# A minibinder against Spirochaetota shikimate kinase

An aspartate in a loop of the target, shikimate kinase from Spirochaetota, placed a negative charge amid a site of tyrosines, small side chains and exposed backbone. An 88-residue minibinder lay across this surface with two helices. All structures and outcomes here were computed rather than measured, so every statement about binding is a prediction.

Target sequence: MNCIILIGYRGVGKSTIAKAVAAKLECKQISLDTLLSEKIGNLQAFIKENGWEKFREEESELIEHLAYSNTVIDCGGGVVESEKNMNYLSALGTIFYLRASSQVIKERLITTNPRLSLSGTTVFNEIDEVLARRDPLYRKYADYVIDTTILSPDDSCEKIMSLYL

Starting binder: SEEELAAILKEYVAKKKALIKEKEEALKDLQKQLKEAKKAEREAKKNGEDTEELKAKIKELLKQISLIQKKFQKKREAAPAEYLKKRQ

Backbone model:
């Protein structure tokens, strides 16, 4: 039972790469955030109403009961905050940290939401702070690091396919 | 118990990570040779030199890498039965 588990910050292209890998392997692709939203509704609304602690409880409950095989699973950027959850995910398969530099992430996020460039100092400082804190966690739990700063989505997909076995 | 299952899970994850580290160590020299051979092939092409020997070396290195990857894939254990049963 060997899943492909993608972790990393938003804006690195996890969903795009997950879909490409799953298509080439002719297997299922799931998003943990999508599964979670099917259970608890809109995630941002849930966090606003109930707080992050309750969100983490729901995320852990979902992860604790995952029973997939031969599946590409993309994870929310904050999943690495829990060692327990990362141990469950690591048991399901091979963990790939999809990384990009802070600058590249900011550029990719502006491309999808140009209004960020108008208000960017506070948002960009948050990105830098979160990445600085989480990068060591991503590296701690990852079996492999895929640098999407320099690799195209296609090249990233090919590298994952060469390593996951 | 929950504590016992967590310990089993941690042991399985540790074994998986050790196996991946062993695989990457076994591949390290071959991957270095592959990188060097690909660089040499590009330079020979630029200079108009014969590349057939370098192409054959690259093909052989890729074959050796693939065999090692398959060997380690076979060594990879399934998750412990008691862990899988609980998650169903």
């Amino acid at each position: 039972m060997n899943c492909i588990i993608l972790i990393g910050y938003r804006g690195v292209g996890k969903s795009t790469i997950a879909k490409a890998v799953a298509a080439k392997l002719e297997c299922k692709q799931i998003s943990l955030d999508t599964l979670l939203s099917e259970k608890i509704g809109n995630l941002q609304a849930f966090i606003k109403e109930n707080g992050w602690e309750k969100f983490r409880e729901e995320e852990s409950e979902l992860i604790e009961h995952l029973a997939y095989s031969n599946t590409v699973i993309d994870c929310g950027g904050g999943v690495v905050e829990s060692e327990k959850n990362m141990n469950y995910l690591s048991a399901l398969g091979t963990i790939f940290y999809l990384r990009a530099s802070s600058q590249v992430i900011k550029e990719r996020l502006i491309t999808t939401n140009p209004r960020l460039s108008l208000s960017g100092t506070t948002v960009f400082n948050e990105i830098d702070e979160v990445l600085a804190r989480r990068d060591p966690l991503y590296r701690k739990y990852a079996d492999y690091v895929i640098d999407t700063t320099i690799l195209s989505p296609d090249d990233s997909c090919e590298k994952i396919m060469s390593l996951y076995l | 118990s929950e504590e016992e299952l967590a310990a089993i899970l941690k042991e399985y994850v540790a074994k998986k990570k050790a196996l991946i580290k062993e695989k990457e160590e076994a591949l390290k020299d071959l991957q270095k040779q592959l990188k060097e051979a690909k660089k040499a092939e590009r330079e020979a092409k630029k200079n108009g030199e014969d590349t057939e020997e370098l192409k054959a070396k690259i093909k052989e290195l890729l074959k050796q890498i693939s065999l090692i990857q398959k060997k380690f894939q076979k060594k990879r254990e399934a998750a412990p039965a008691e862990y899988l049963k609980k998650r169903q």

Each mutant was made from the running best and compared with it. Target residues are labelled as such, and all others belong to the binder.

## The polar patch around target D143 and Y144

K16E reversed the charge of a helix 1 lysine that formed a salt bridge with target D143 and hydrogen bonds with target S90 and the backbone of target S90 and G93. With K16E, the binder was predicted to bind far less tightly. No reliable pose emerged. Glutamate probably repelled the aspartate, and it could not donate hydrogen bonds to backbone carbonyls.

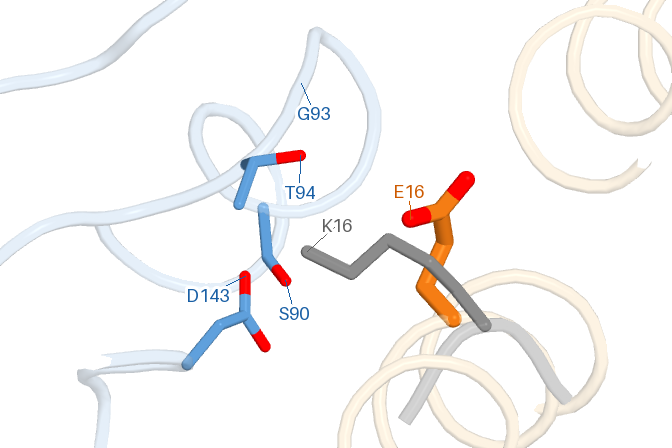
K16E laid onto the earlier pose, with the old side chain gray, the new one orange, and target S90, G93, T94 and D143 blue. Throughout, dashed lines are the polar contacts of just the one model drawn; some don't hold up in repeat predictions, and the text doesn't count them.

K23R and R76D came together. K23 had hydrogen-bonded to target Y144 and the backbone of target L163 and L165, and R76, on helix 2, to target T94 and the backbone of target G93. The modelled interaction suffered greatly, and the binder could not be placed with confidence. An acid facing backbone carbonyls was a plausible cause, but neither mutation was tested alone.

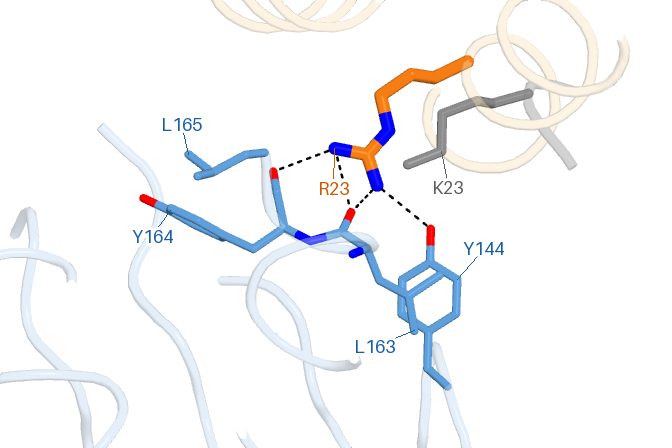
K23R beside target Y144, L163, Y164 and L165.

K16R kept the positive charge that paired with target D143, near target S90 and G93. After K16R, the binder was expected to bind far more loosely, and its position became uncertain. Charge alone was apparently insufficient: the broad guanidinium group may not have fitted where lysine's compact tip did.

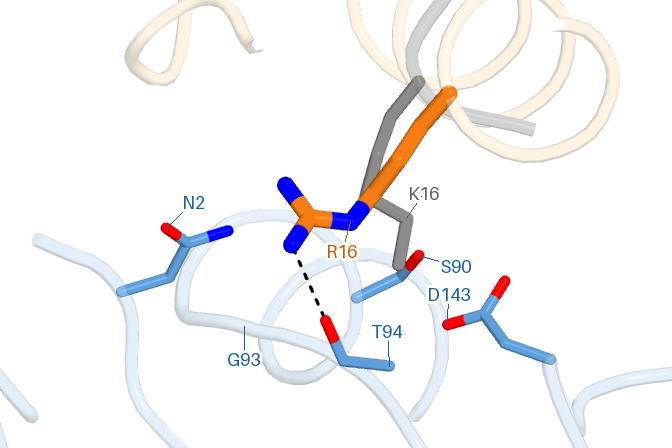
K16R among target N2, S90, G93, T94 and D143.

I20D replaced an isoleucine that rested against target D143 and Y144. Our model suggested that it severely hindered recognition of the target, leaving no trustworthy pose. The mutation likely removed nonpolar cover from the tyrosine while setting one acid beside another.

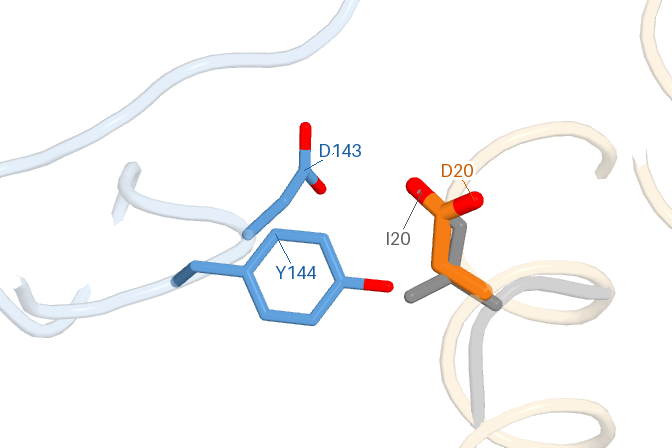
I20D laid onto the earlier pose, beside target D143 and Y144.

## Along helix 1

Y12H put a smaller ring in place of a tyrosine that touched target A91. Relative to the running best, predicted affinity was raised, and Y12H was carried forward. H12 still touched target A91, but the binder shifted. K16 reached target M1, R76 reached target N2, and K23 bonded to the backbone of target Y164, while K17 lost its salt bridge to target D143. The gain may have come from this reseating.

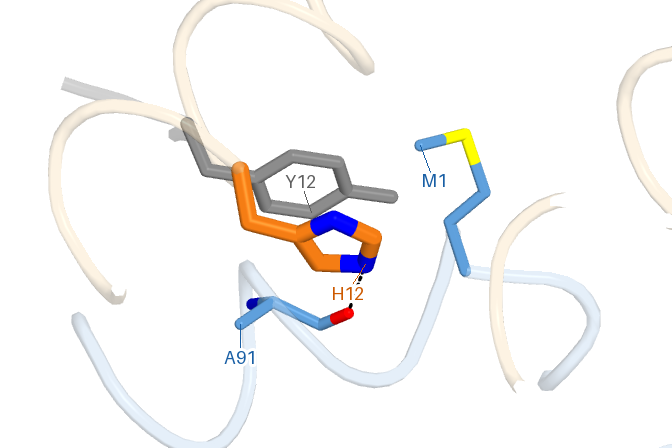
Y12H beside target M1 and A91.

L9E placed a charge where leucine now leaned on target Y88 and A91. Once L9E was in the sequence, computed affinity was far lower. No convincing complex formed, probably because a carboxylate shed water against this nonpolar patch without finding a partner.

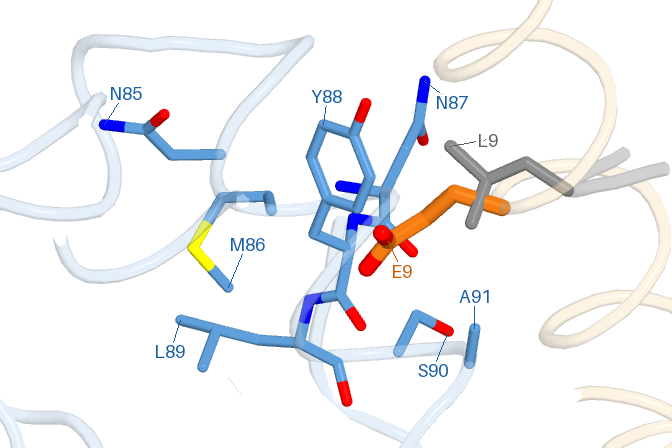
L9E laid onto the earlier pose, along target N85 to A91.

K23V shortened a lysine that bonded to the backbone of target L163 and Y164 and lay against target L165. With K23V, the modelled binder appeared to bind about as tightly, and the running best kept K23. Valine retained only the contact with target L165. In a shifted pose, L19 also met that leucine and K38 formed a salt bridge with target E158, perhaps offsetting the lost hydrogen bonds.

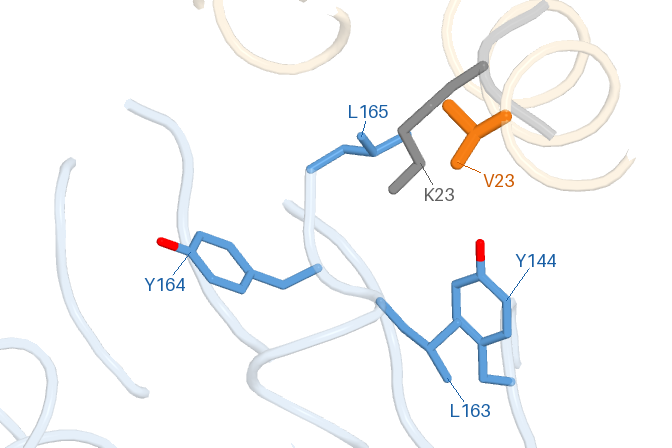
K23V beside target Y144, L163, Y164 and L165.

R42K exchanged basic residues at a position with no lasting contact to the target. The predicted interaction benefited, and R42K joined the running best. K42 made no stable contact either, so the contacts did not explain the gain.

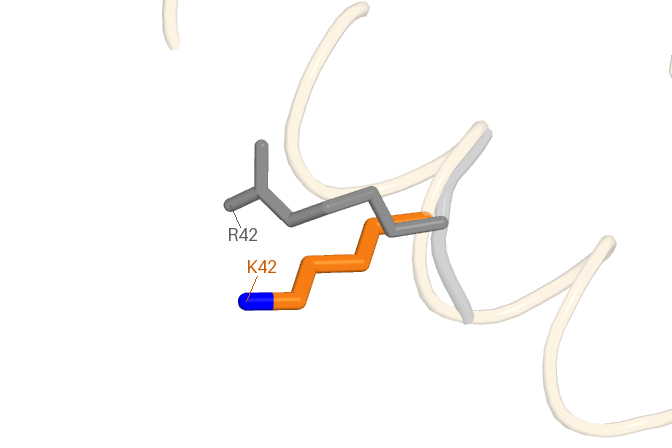
R42K, with the old binder laid onto the new pose and no target residue near enough to draw.

## Around target Y88, A91 and the N-terminus

L9I was paired with E77D on helix 2. L9 had touched target Y88, while E77 had touched target M1 and made backbone hydrogen bonds with target M1 and N2. After both mutations, the binder was predicted to bind tighter, and both were kept. I9 met target N87 and Y88, D77 hydrogen-bonded to target N2, H12 to the backbone of target A91, and R76 to target Y164. Either the branched isoleucine or the shorter acid could have improved the fit.

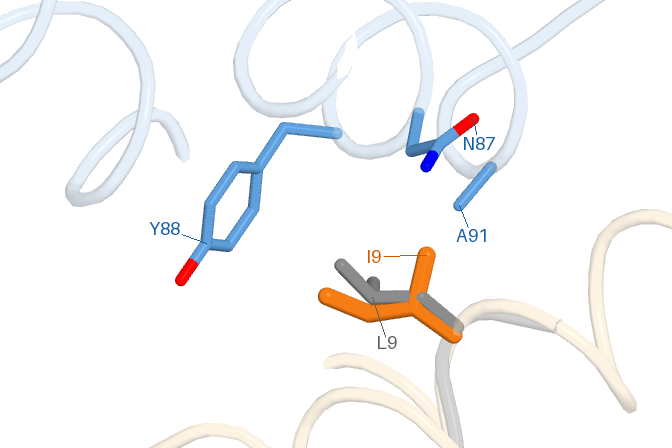
L9I against target N87, Y88 and A91.

E24Y and R87G altered a glutamate that lay against and hydrogen-bonded to target Y144, and a helix 2 arginine that bonded to the backbone of target L66. Our model suggested that the pair hindered recognition. Neither new residue held a contact, and H12 lost its bond to target A91. The loss of either polar side chain could have been responsible.

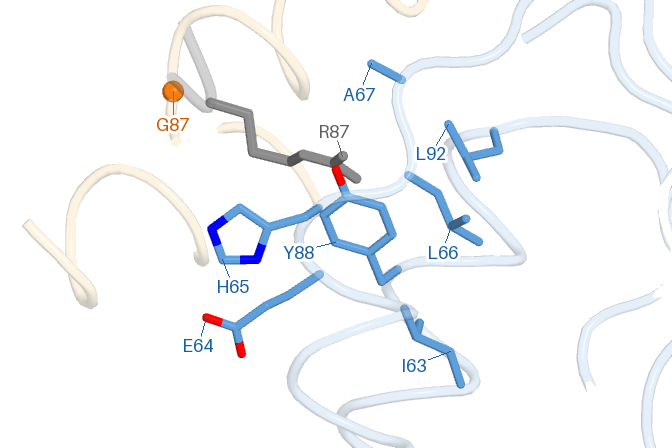
R87G near target E64, H65, L66, A67 and Y88.

V13R introduced a long, charged side chain where valine sat on target S90 and A91. Relative to the running best, computed affinity was lowered. R13 reached target Y141 instead, the binder moved, and I9 came off target Y88. Arginine was probably too large for this close approach between helices.

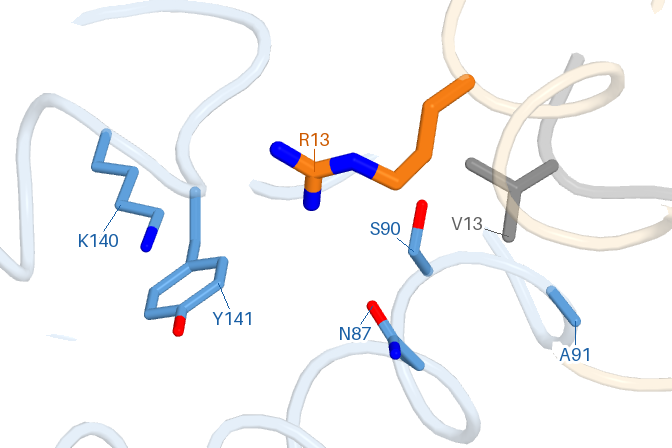
V13R among target N87, S90, A91, K140 and Y141.

I9F enlarged the residue lying on target N87 and Y88. Once I9F was in the sequence, predicted affinity was far lower. F9 touched only target Y88, and on helix 2, D77 and R87 lost their hydrogen bonds while L84 left target A67. The rigid ring may have wedged the surfaces apart, suggesting that shape mattered here as well as nonpolar character.

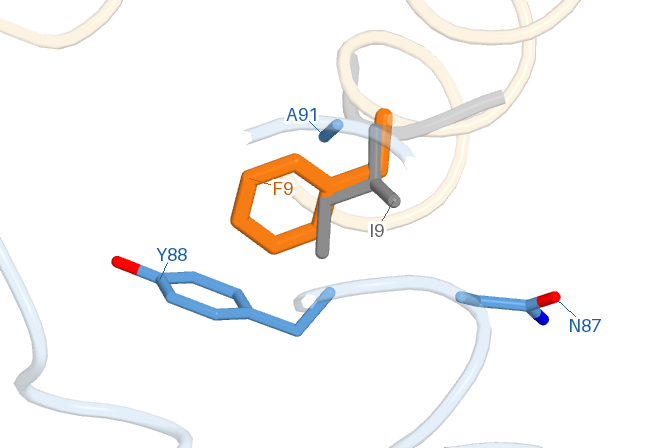
I9F against target N87, Y88 and A91.

R87F put an aromatic ring in place of the arginine bonded to the backbone of target L66. With R87F, the modelled binder appeared to bind less tightly. F87 only grazed target H65, while D77 and P80 lost contacts with target N2, and Y83 with target A91. A need for a long hydrogen-bond donor here would fit both this mutant and the one carrying R87G.

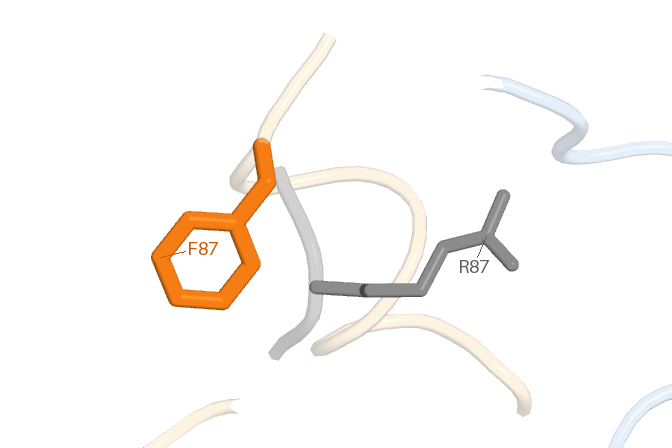
R87F, with the old binder laid onto the new pose and no target residue close enough to show.

H12Y restored the original tyrosine where histidine touched target M1 and A91 and bonded to the latter's backbone. The computed interaction was essentially unaffected, so H12 stayed. Y12 merely brushed those residues, while L5 gained contact with target Y88, possibly in compensation. Histidine's earlier advantage thus seemed to depend on the surrounding sequence and pose.

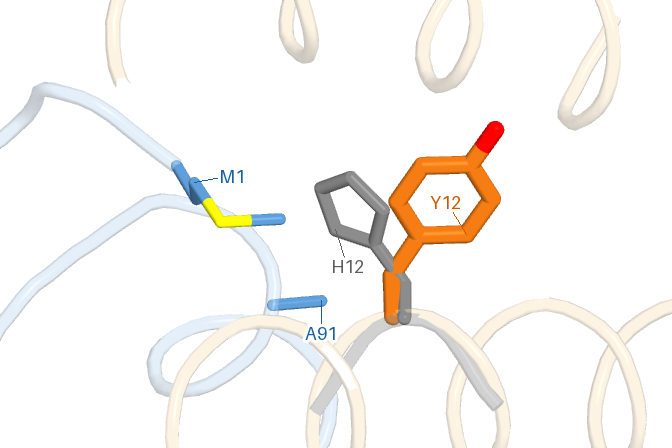
H12Y beside target M1 and A91.

P80F replaced a helix 2 proline that rested on target N2 and S69. After P80F, the binder was expected to bind tighter, and the mutation was kept. F80 retained those contacts and added target M1 and L92. Q69 and R87 gained bonds to the backbone of target S162 and E64, respectively, although H12 and K16 left target M1. The ring probably filled a partly nonpolar hollow, and removing proline may also have eased the helix.

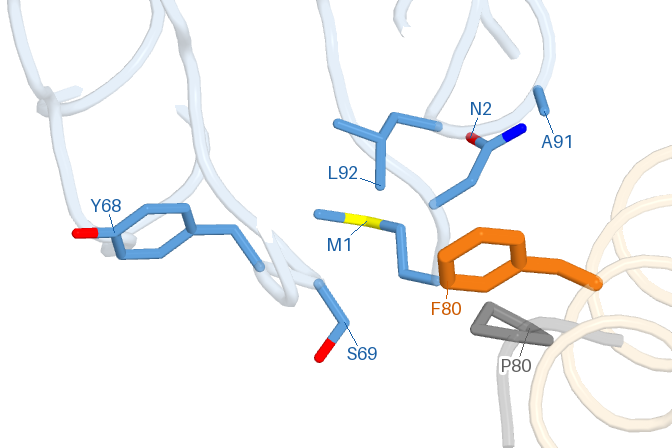
P80F among target M1, N2, Y68, S69, A91 and L92.

## The whole interface

The best design overall carried L9I, Y12H, R42K, E77D and P80F. Its interface was modelled with confidence, and it was predicted to bind far better than the start.

Final binder: SEEELAAIIKEHVAKKKALIKEKEEALKDLQKQLKEAKKAEKEAKKNGEDTEELKAKIKELLKQISLIQKKFQKKRDAAFAEYLKKRQ

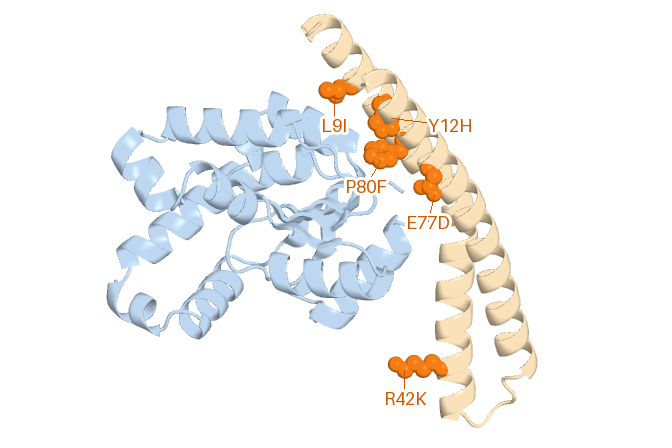
The final complex, with the target pale blue, the binder pale orange and the side chains that differ from the start as orange spheres.

On helix 1, the predictions favored lysine at position 16, between target D143 and the backbone of target S90 and G93. Around it they favored modest aliphatic side chains: isoleucine or leucine at 9 against target Y88, valine at 13 against target S90 and A91, and isoleucine at 20 against target Y144. On helix 2, they favored phenylalanine at 80, reaching target M1 and L92, and arginine at 87 to bond with the backbone near target E64. Positions 12 and 23 were more forgiving, accepting histidine or tyrosine and lysine or valine, respectively. The case for keeping E24 and R76 rested only on double mutants.

The predictions argued against acids at 9, 16 and 20, arginine at 13 or 16, and phenylalanine at 9 or 87.